Design review: a minibinder against a bacterial antibiotic biosynthesis monooxygenase

The starting design was an 81-residue helical minibinder that met its target, a bacterial antibiotic biosynthesis monooxygenase, mainly through binder helices 2 and 4. All structures and outcomes here were computed, and none was measured.

Target sequence: MIHVIAIVTAHPGKRQAILDELHAKVPLALAEEGCIEYTVTVDADVVGPMHTQTKFGEDTIIIIEKWESLDHLEAHSTAPHVEEYFSVVNSLMASRVVHFLSSTR

Starting binder: SLVEEFEREFRKYMSSPDKAAYADSFSRVVARLKKSGLDSRELRRIIRIVEEYGPEGDPRVSRDLLAILDRRLRKAERAEQ

Binder helix 2 lay along a target helix, with A23, F26 and V30 against target H23, P27, L30 and A31, while K34 hydrogen-bonded to the backbone where that helix ran into a loop. From helix 4, L65 and I68 covered target L28, R60 and K75 formed salt bridges with target E84 and E33, and D64 sat against target H81. Helix 1 contributed Y13. Each round was compared with the reference, the best design up to that point.

Round 1. Y13M replaced the helix 1 tyrosine that rested on target P27 and hydrogen-bonded to the backbone of target A24. With methionine introduced, binding was predicted to stay about the same, and the reference stood. M13 kept the proline contact without the hydrogen bond, suggesting that the bond was dispensable, though contacts also shifted elsewhere.

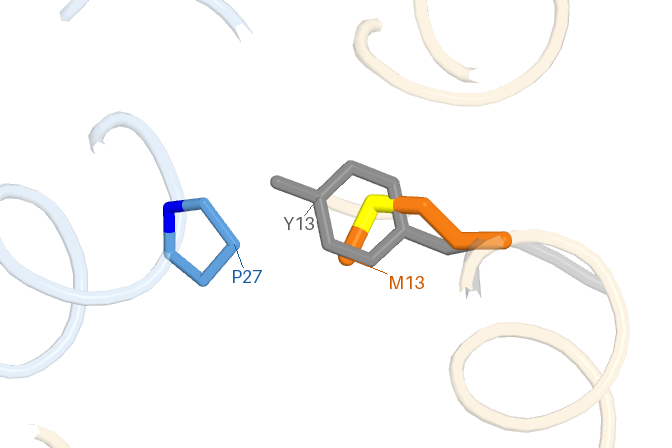
Y13M beside target P27, with the old binder laid onto the new pose; in the close-ups the old side chain is gray, the new one orange and target residues blue. The close-ups each come from a single predicted structure, whose polar contacts are dashed; the description keeps to bonds found in a majority of the models.

Round 2. V3I altered a helix 1 valine with no steady target contact. The variant looked like a better binder in the prediction and became the reference. I3 made no steady contact either, so the interface did not explain the gain.

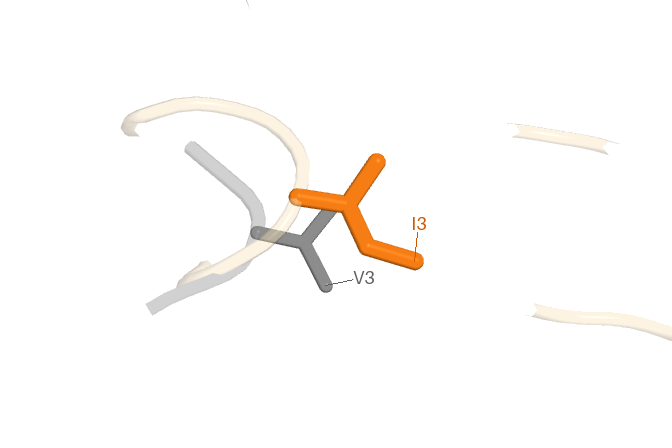
V3I, with no target residue close enough to be drawn.

Round 3. D64N replaced the helix 4 aspartate that lay against target H81, near the like charge of target E84. Set against the reference, its predicted binding was far superior, and it was carried forward. N64 kept H81, packed against target L28 and hydrogen-bonded to E84, while binder R60 now paired with target E21. The amide probably turned a repulsion into a hydrogen bond with almost no change in size.

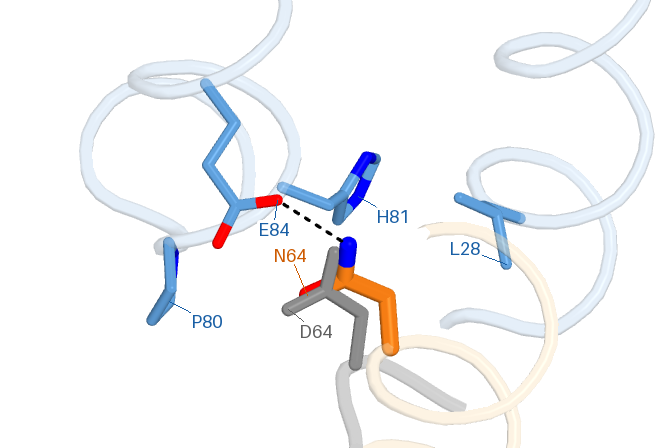
D64N with target L28, P80, H81 and E84.

Round 4. A31R lengthened a helix 2 alanine that only grazed target L30. The modelled effect on binding was a probable impairment, and the replacement was dropped. R31 leaned on L30, but the contacts offered no clear reason for the loss.

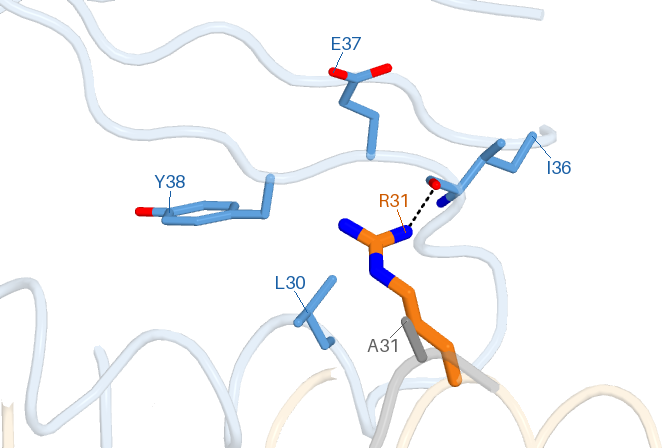
A31R with target L30, I36, E37 and Y38.

Round 5. L65I swapped the helix 4 leucine resting on target L28 for its isomer. The mutant's predicted binding was greatly diminished, so leucine stayed. I65 still met L28, but binder A23, R60 and R72 lost contacts with target H23, E21 and A31, respectively, while binder Y13 and K19 gained some. Branching nearer the backbone may have changed how the helices seated.

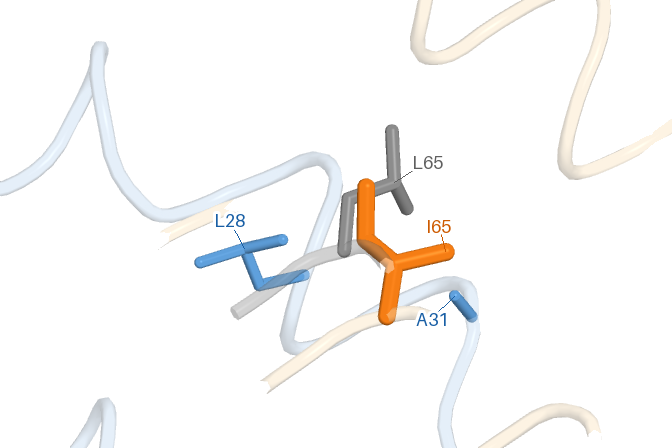
L65I with target L28 and A31.

Round 6. A23V enlarged the helix 2 alanine lying against target H23. The computed verdict for binding was improvement, and this became the reference. V23 kept H23 and reached target V26, probably filling a small space that alanine had left open.

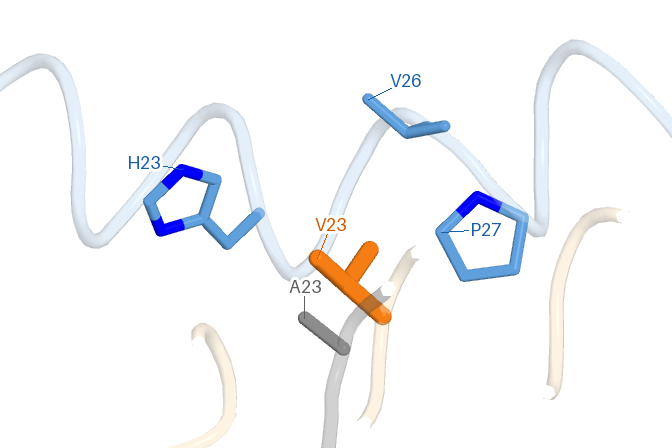
A23V with target H23, V26 and P27.

Round 7. N64K replaced the asparagine that touched target L28 and H81 and hydrogen-bonded to target E84. With lysine introduced, binding was predicted to weaken sharply, and N64 was retained. K64 kept those neighbours and even formed a salt bridge with E84. Holding a long, charged side chain beside L28 and H81 may have cost more than the pairing returned.

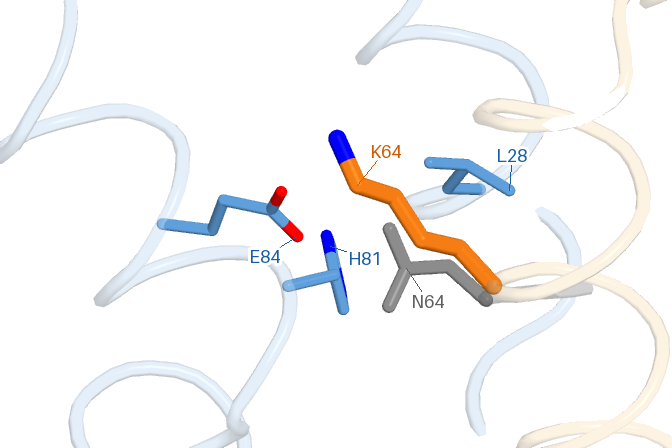
N64K with target L28, H81 and E84.

Round 8. Y13F+V23E changed the tyrosine on target P27, by then hydrogen-bonded to the backbone of target H23, and the valine against target H23 and V26. The variant looked like a worse binder in the model and was set aside. F13 lost the hydrogen bond but touched target A24 and P27; E23 hydrogen-bonded to H23 and packed against it, V26 and P27. A carboxylate may have suited that largely nonpolar patch poorly, but neither replacement was tested alone.

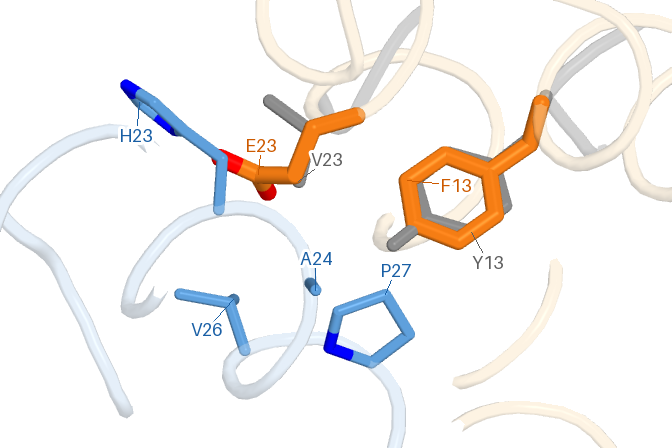
Y13F+V23E with target H23, A24, V26 and P27.

Round 9. I68F put an aromatic ring in place of the helix 4 isoleucine nestled among target L28, A31 and E32. Against the reference, predicted binding was far inferior, and isoleucine stayed. The variant could not be placed on the target with confidence, so its contacts were unknown. The ring was plausibly too bulky for the site.

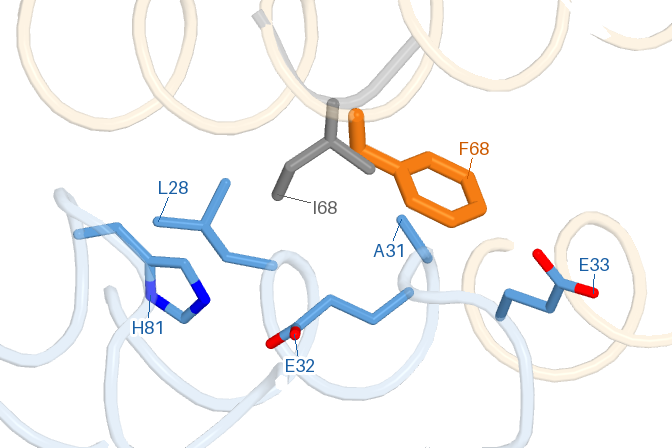
I68F laid onto the earlier design's pose, with target L28, A31, E32, E33 and H81.

Round 10. A20I enlarged a helix 2 alanine that just brushed target H23. The prediction was a probable impairment of binding, and the reference held. I20 packed against H23, while binder K19 lost target A24. The added bulk may have crowded this edge of the interface.

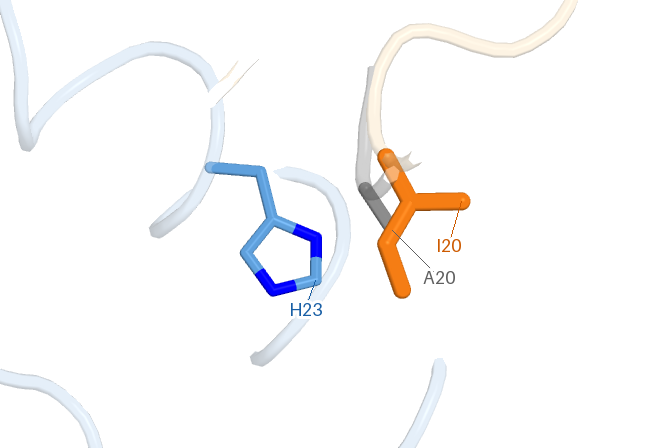
A20I beside target H23.

Round 11. Y13L+I68Y replaced the tyrosine contacting target P27 and the H23 backbone, along with the isoleucine against target L28, A31 and E32. Computed binding was greatly diminished for this mutant, which was discarded. No reliable pose emerged. The resemblance to round 9 cast suspicion on the ring at position 68, although Y13L could have contributed.

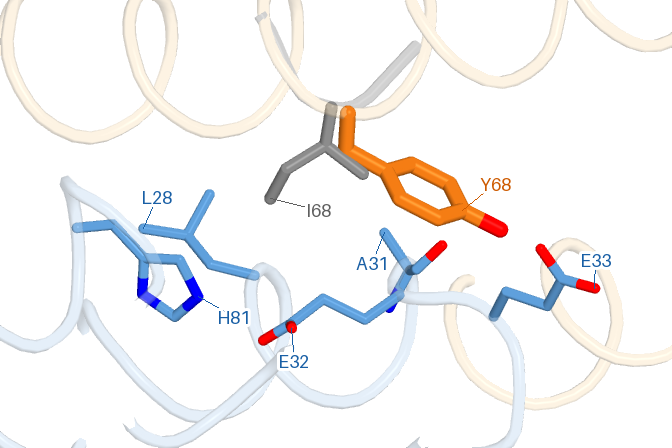
I68Y laid onto the earlier design's pose, with target L28, A31, E32, E33 and H81.

Round 12. V23I added a carbon to the valine touching target H23 and V26. The predicted verdict for binding was impairment, so valine remained. I23 kept H23 but exchanged V26 for target P27. Together with round 6, this suggested a space that alanine underfilled and isoleucine overfilled.

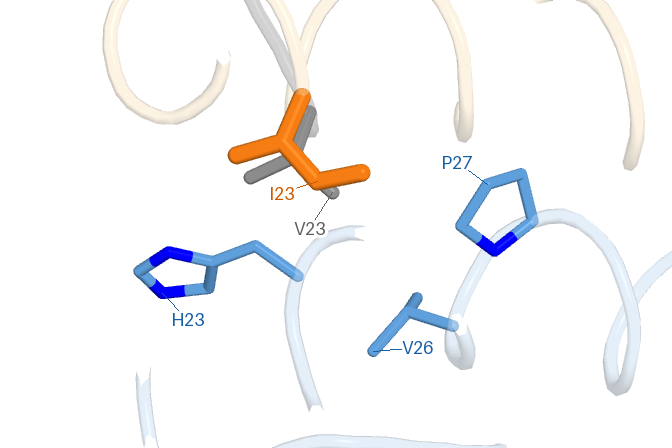
V23I with target H23, V26 and P27.

Round 13. K34E reversed the charge of the helix 2 lysine that lay on target L30 and A31 and hydrogen-bonded to the backbone of target L30, E32 and C35. With glutamate introduced, binding was expected to stay about the same, and the reference was unchanged. E34 only skimmed the target from L30 to C35. The lost hydrogen bonds apparently mattered little, perhaps because water could take their place.

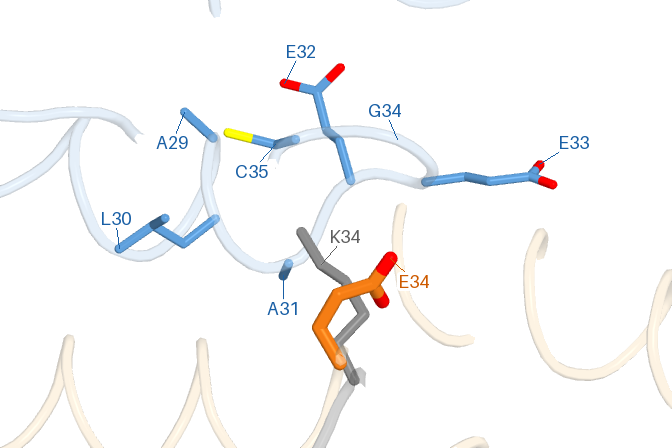
K34E with target residues A29 through C35.

Round 14. N64D restored the original aspartate in place of the asparagine contacting target L28, H81 and E84. The variant looked like a far worse binder in the prediction and was not kept. D64 still touched L28 and H81 and found a salt bridge with target K25, but again sat near the negative charge of E84. With both charges having fared poorly, a compact neutral amide seemed the best fit.

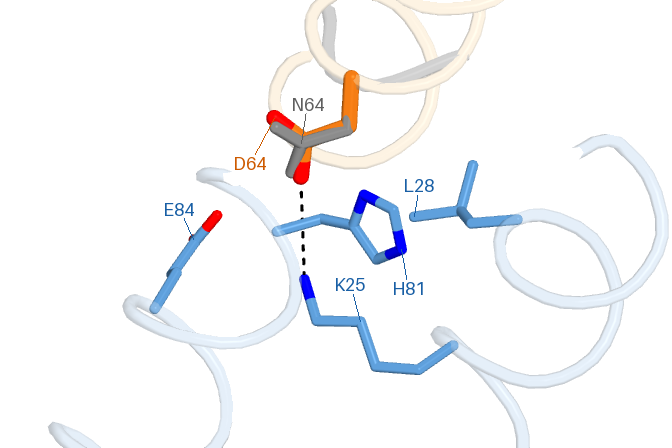
N64D with target K25, L28, H81 and E84.

Round 15. V30I+A31R changed adjacent helix 2 residues: the valine on target L30 and A31, and an alanine then without steady target contact. Set against the reference, modelled binding was superior, and both replacements were carried forward. I30 extended its packing to target P27, R31 leaned on target L30, and binder K19, A20 and V23 gained contacts. Fuller coverage of the target helix probably helped. A31R alone had hurt an earlier reference, but V30I was never tried alone, so the credit remained with the pair.

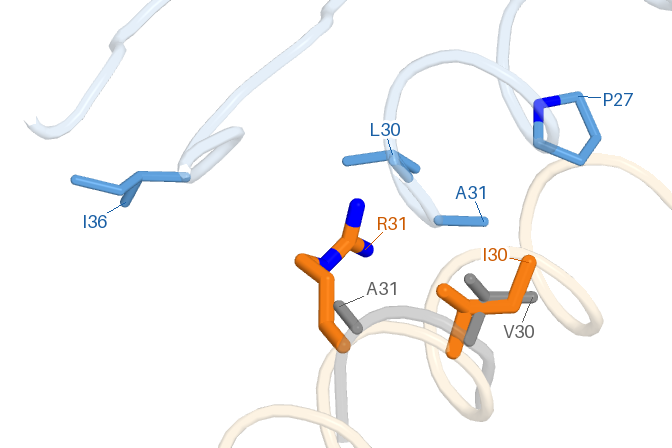
V30I+A31R with target P27, L30, A31 and I36.

Round 16. K75H replaced the helix 4 lysine that formed a salt bridge with target E33. For predicted binding it was probably a wash, and lysine stayed. H75 packed against E33 and hydrogen-bonded to it, suggesting that a polar partner sufficed without a full charge.

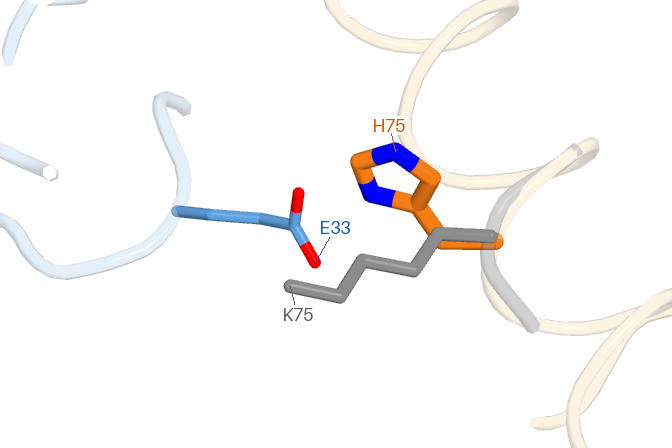
K75H beside target E33.

Round 17. K19L replaced the helix 2 lysine lying against target H23 and A24. The mutant's computed binding was preserved, leaving the reference in place. L19 touched the same residues, so the lysine had probably contributed through its hydrocarbon stem.

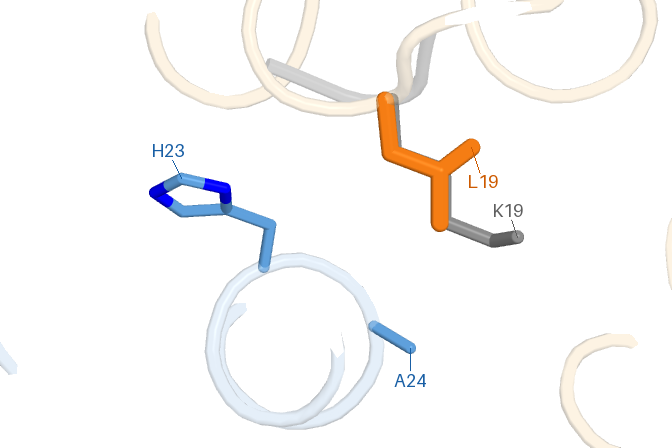
K19L with target H23 and A24.

Round 18. S27E lengthened a helix 2 serine in glancing contact with target V26 and L30. The modelled verdict for binding was impairment, and serine was retained. E27 pressed against both residues, while binder K19 lost target H23 and A24. A carboxylate beside nonpolar side chains probably gave up water without gaining a partner.

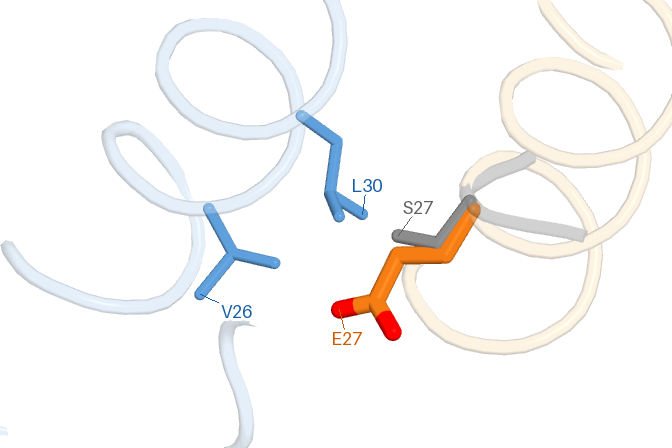
S27E with target V26 and L30.

Round 19. V61A shortened the helix 4 valine resting on target A24. With alanine introduced, binding was predicted to weaken greatly, and valine stayed. A61 lost A24 and scarcely reached target L28. Binder R60 switched from target E21 to E84, binder R63 lost E84, and binder R31 paired with target E37. The new salt bridges apparently could not make up for the missing nonpolar packing.

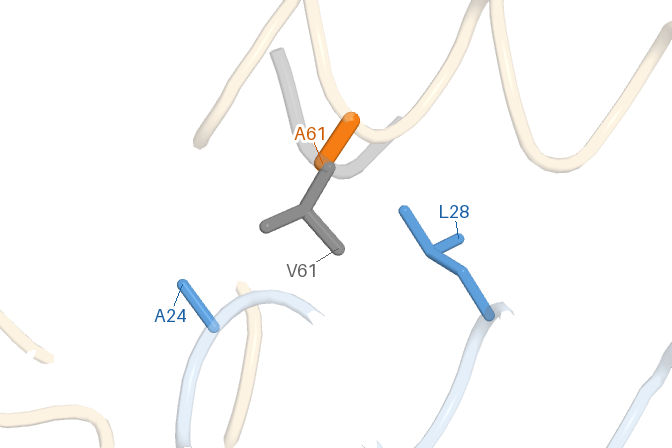
V61A with target A24 and L28.

The best design overall came from round 15 and carried V3I+A23V+V30I+A31R+D64N. Its predicted binding was far better than that of the start, and its interface was modelled with confidence.

Final binder: SLIEEFEREFRKYMSSPDKAAYVDSFSRVIRRLKKSGLDSRELRRIIRIVEEYGPEGDPRVSRNLLAILDRRLRKAERAEQ

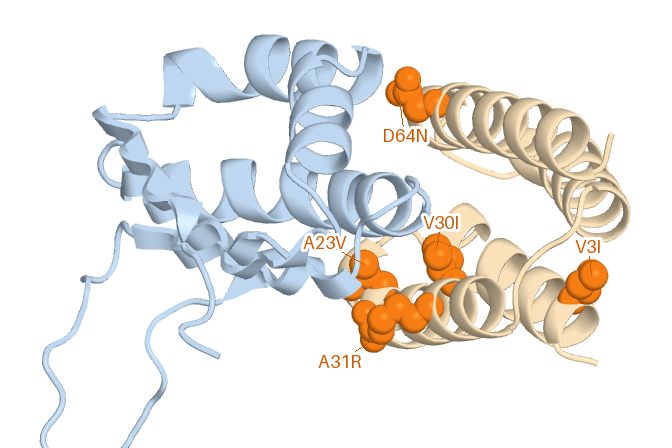
The final complex, with the target pale blue, the binder pale orange and the side chains that differ from the start as orange spheres.

The predictions favored closely fitted aliphatic side chains along the target helix from H23 to A31. On binder helix 4, that meant valine at 61 against target A24, with leucine at 65 and isoleucine at 68 over target L28. Position 64 called for a small neutral hydrogen-bonding residue, asparagine, beside target H81 and E84. On helix 2, the predictions preferred valine at 23 and the I30 and R31 pair over target P27, L30 and A31. Binder positions 13, 19, 34 and 75 each tolerated a different side chain, and isoleucine at 3 helped for no visible reason. The choices to avoid were either charge at 64, aromatic rings at 68, isoleucine at 20, 23 or 65, alanine at 61 and glutamate at 27. An added contact or salt bridge was not in itself a sign of better predicted binding.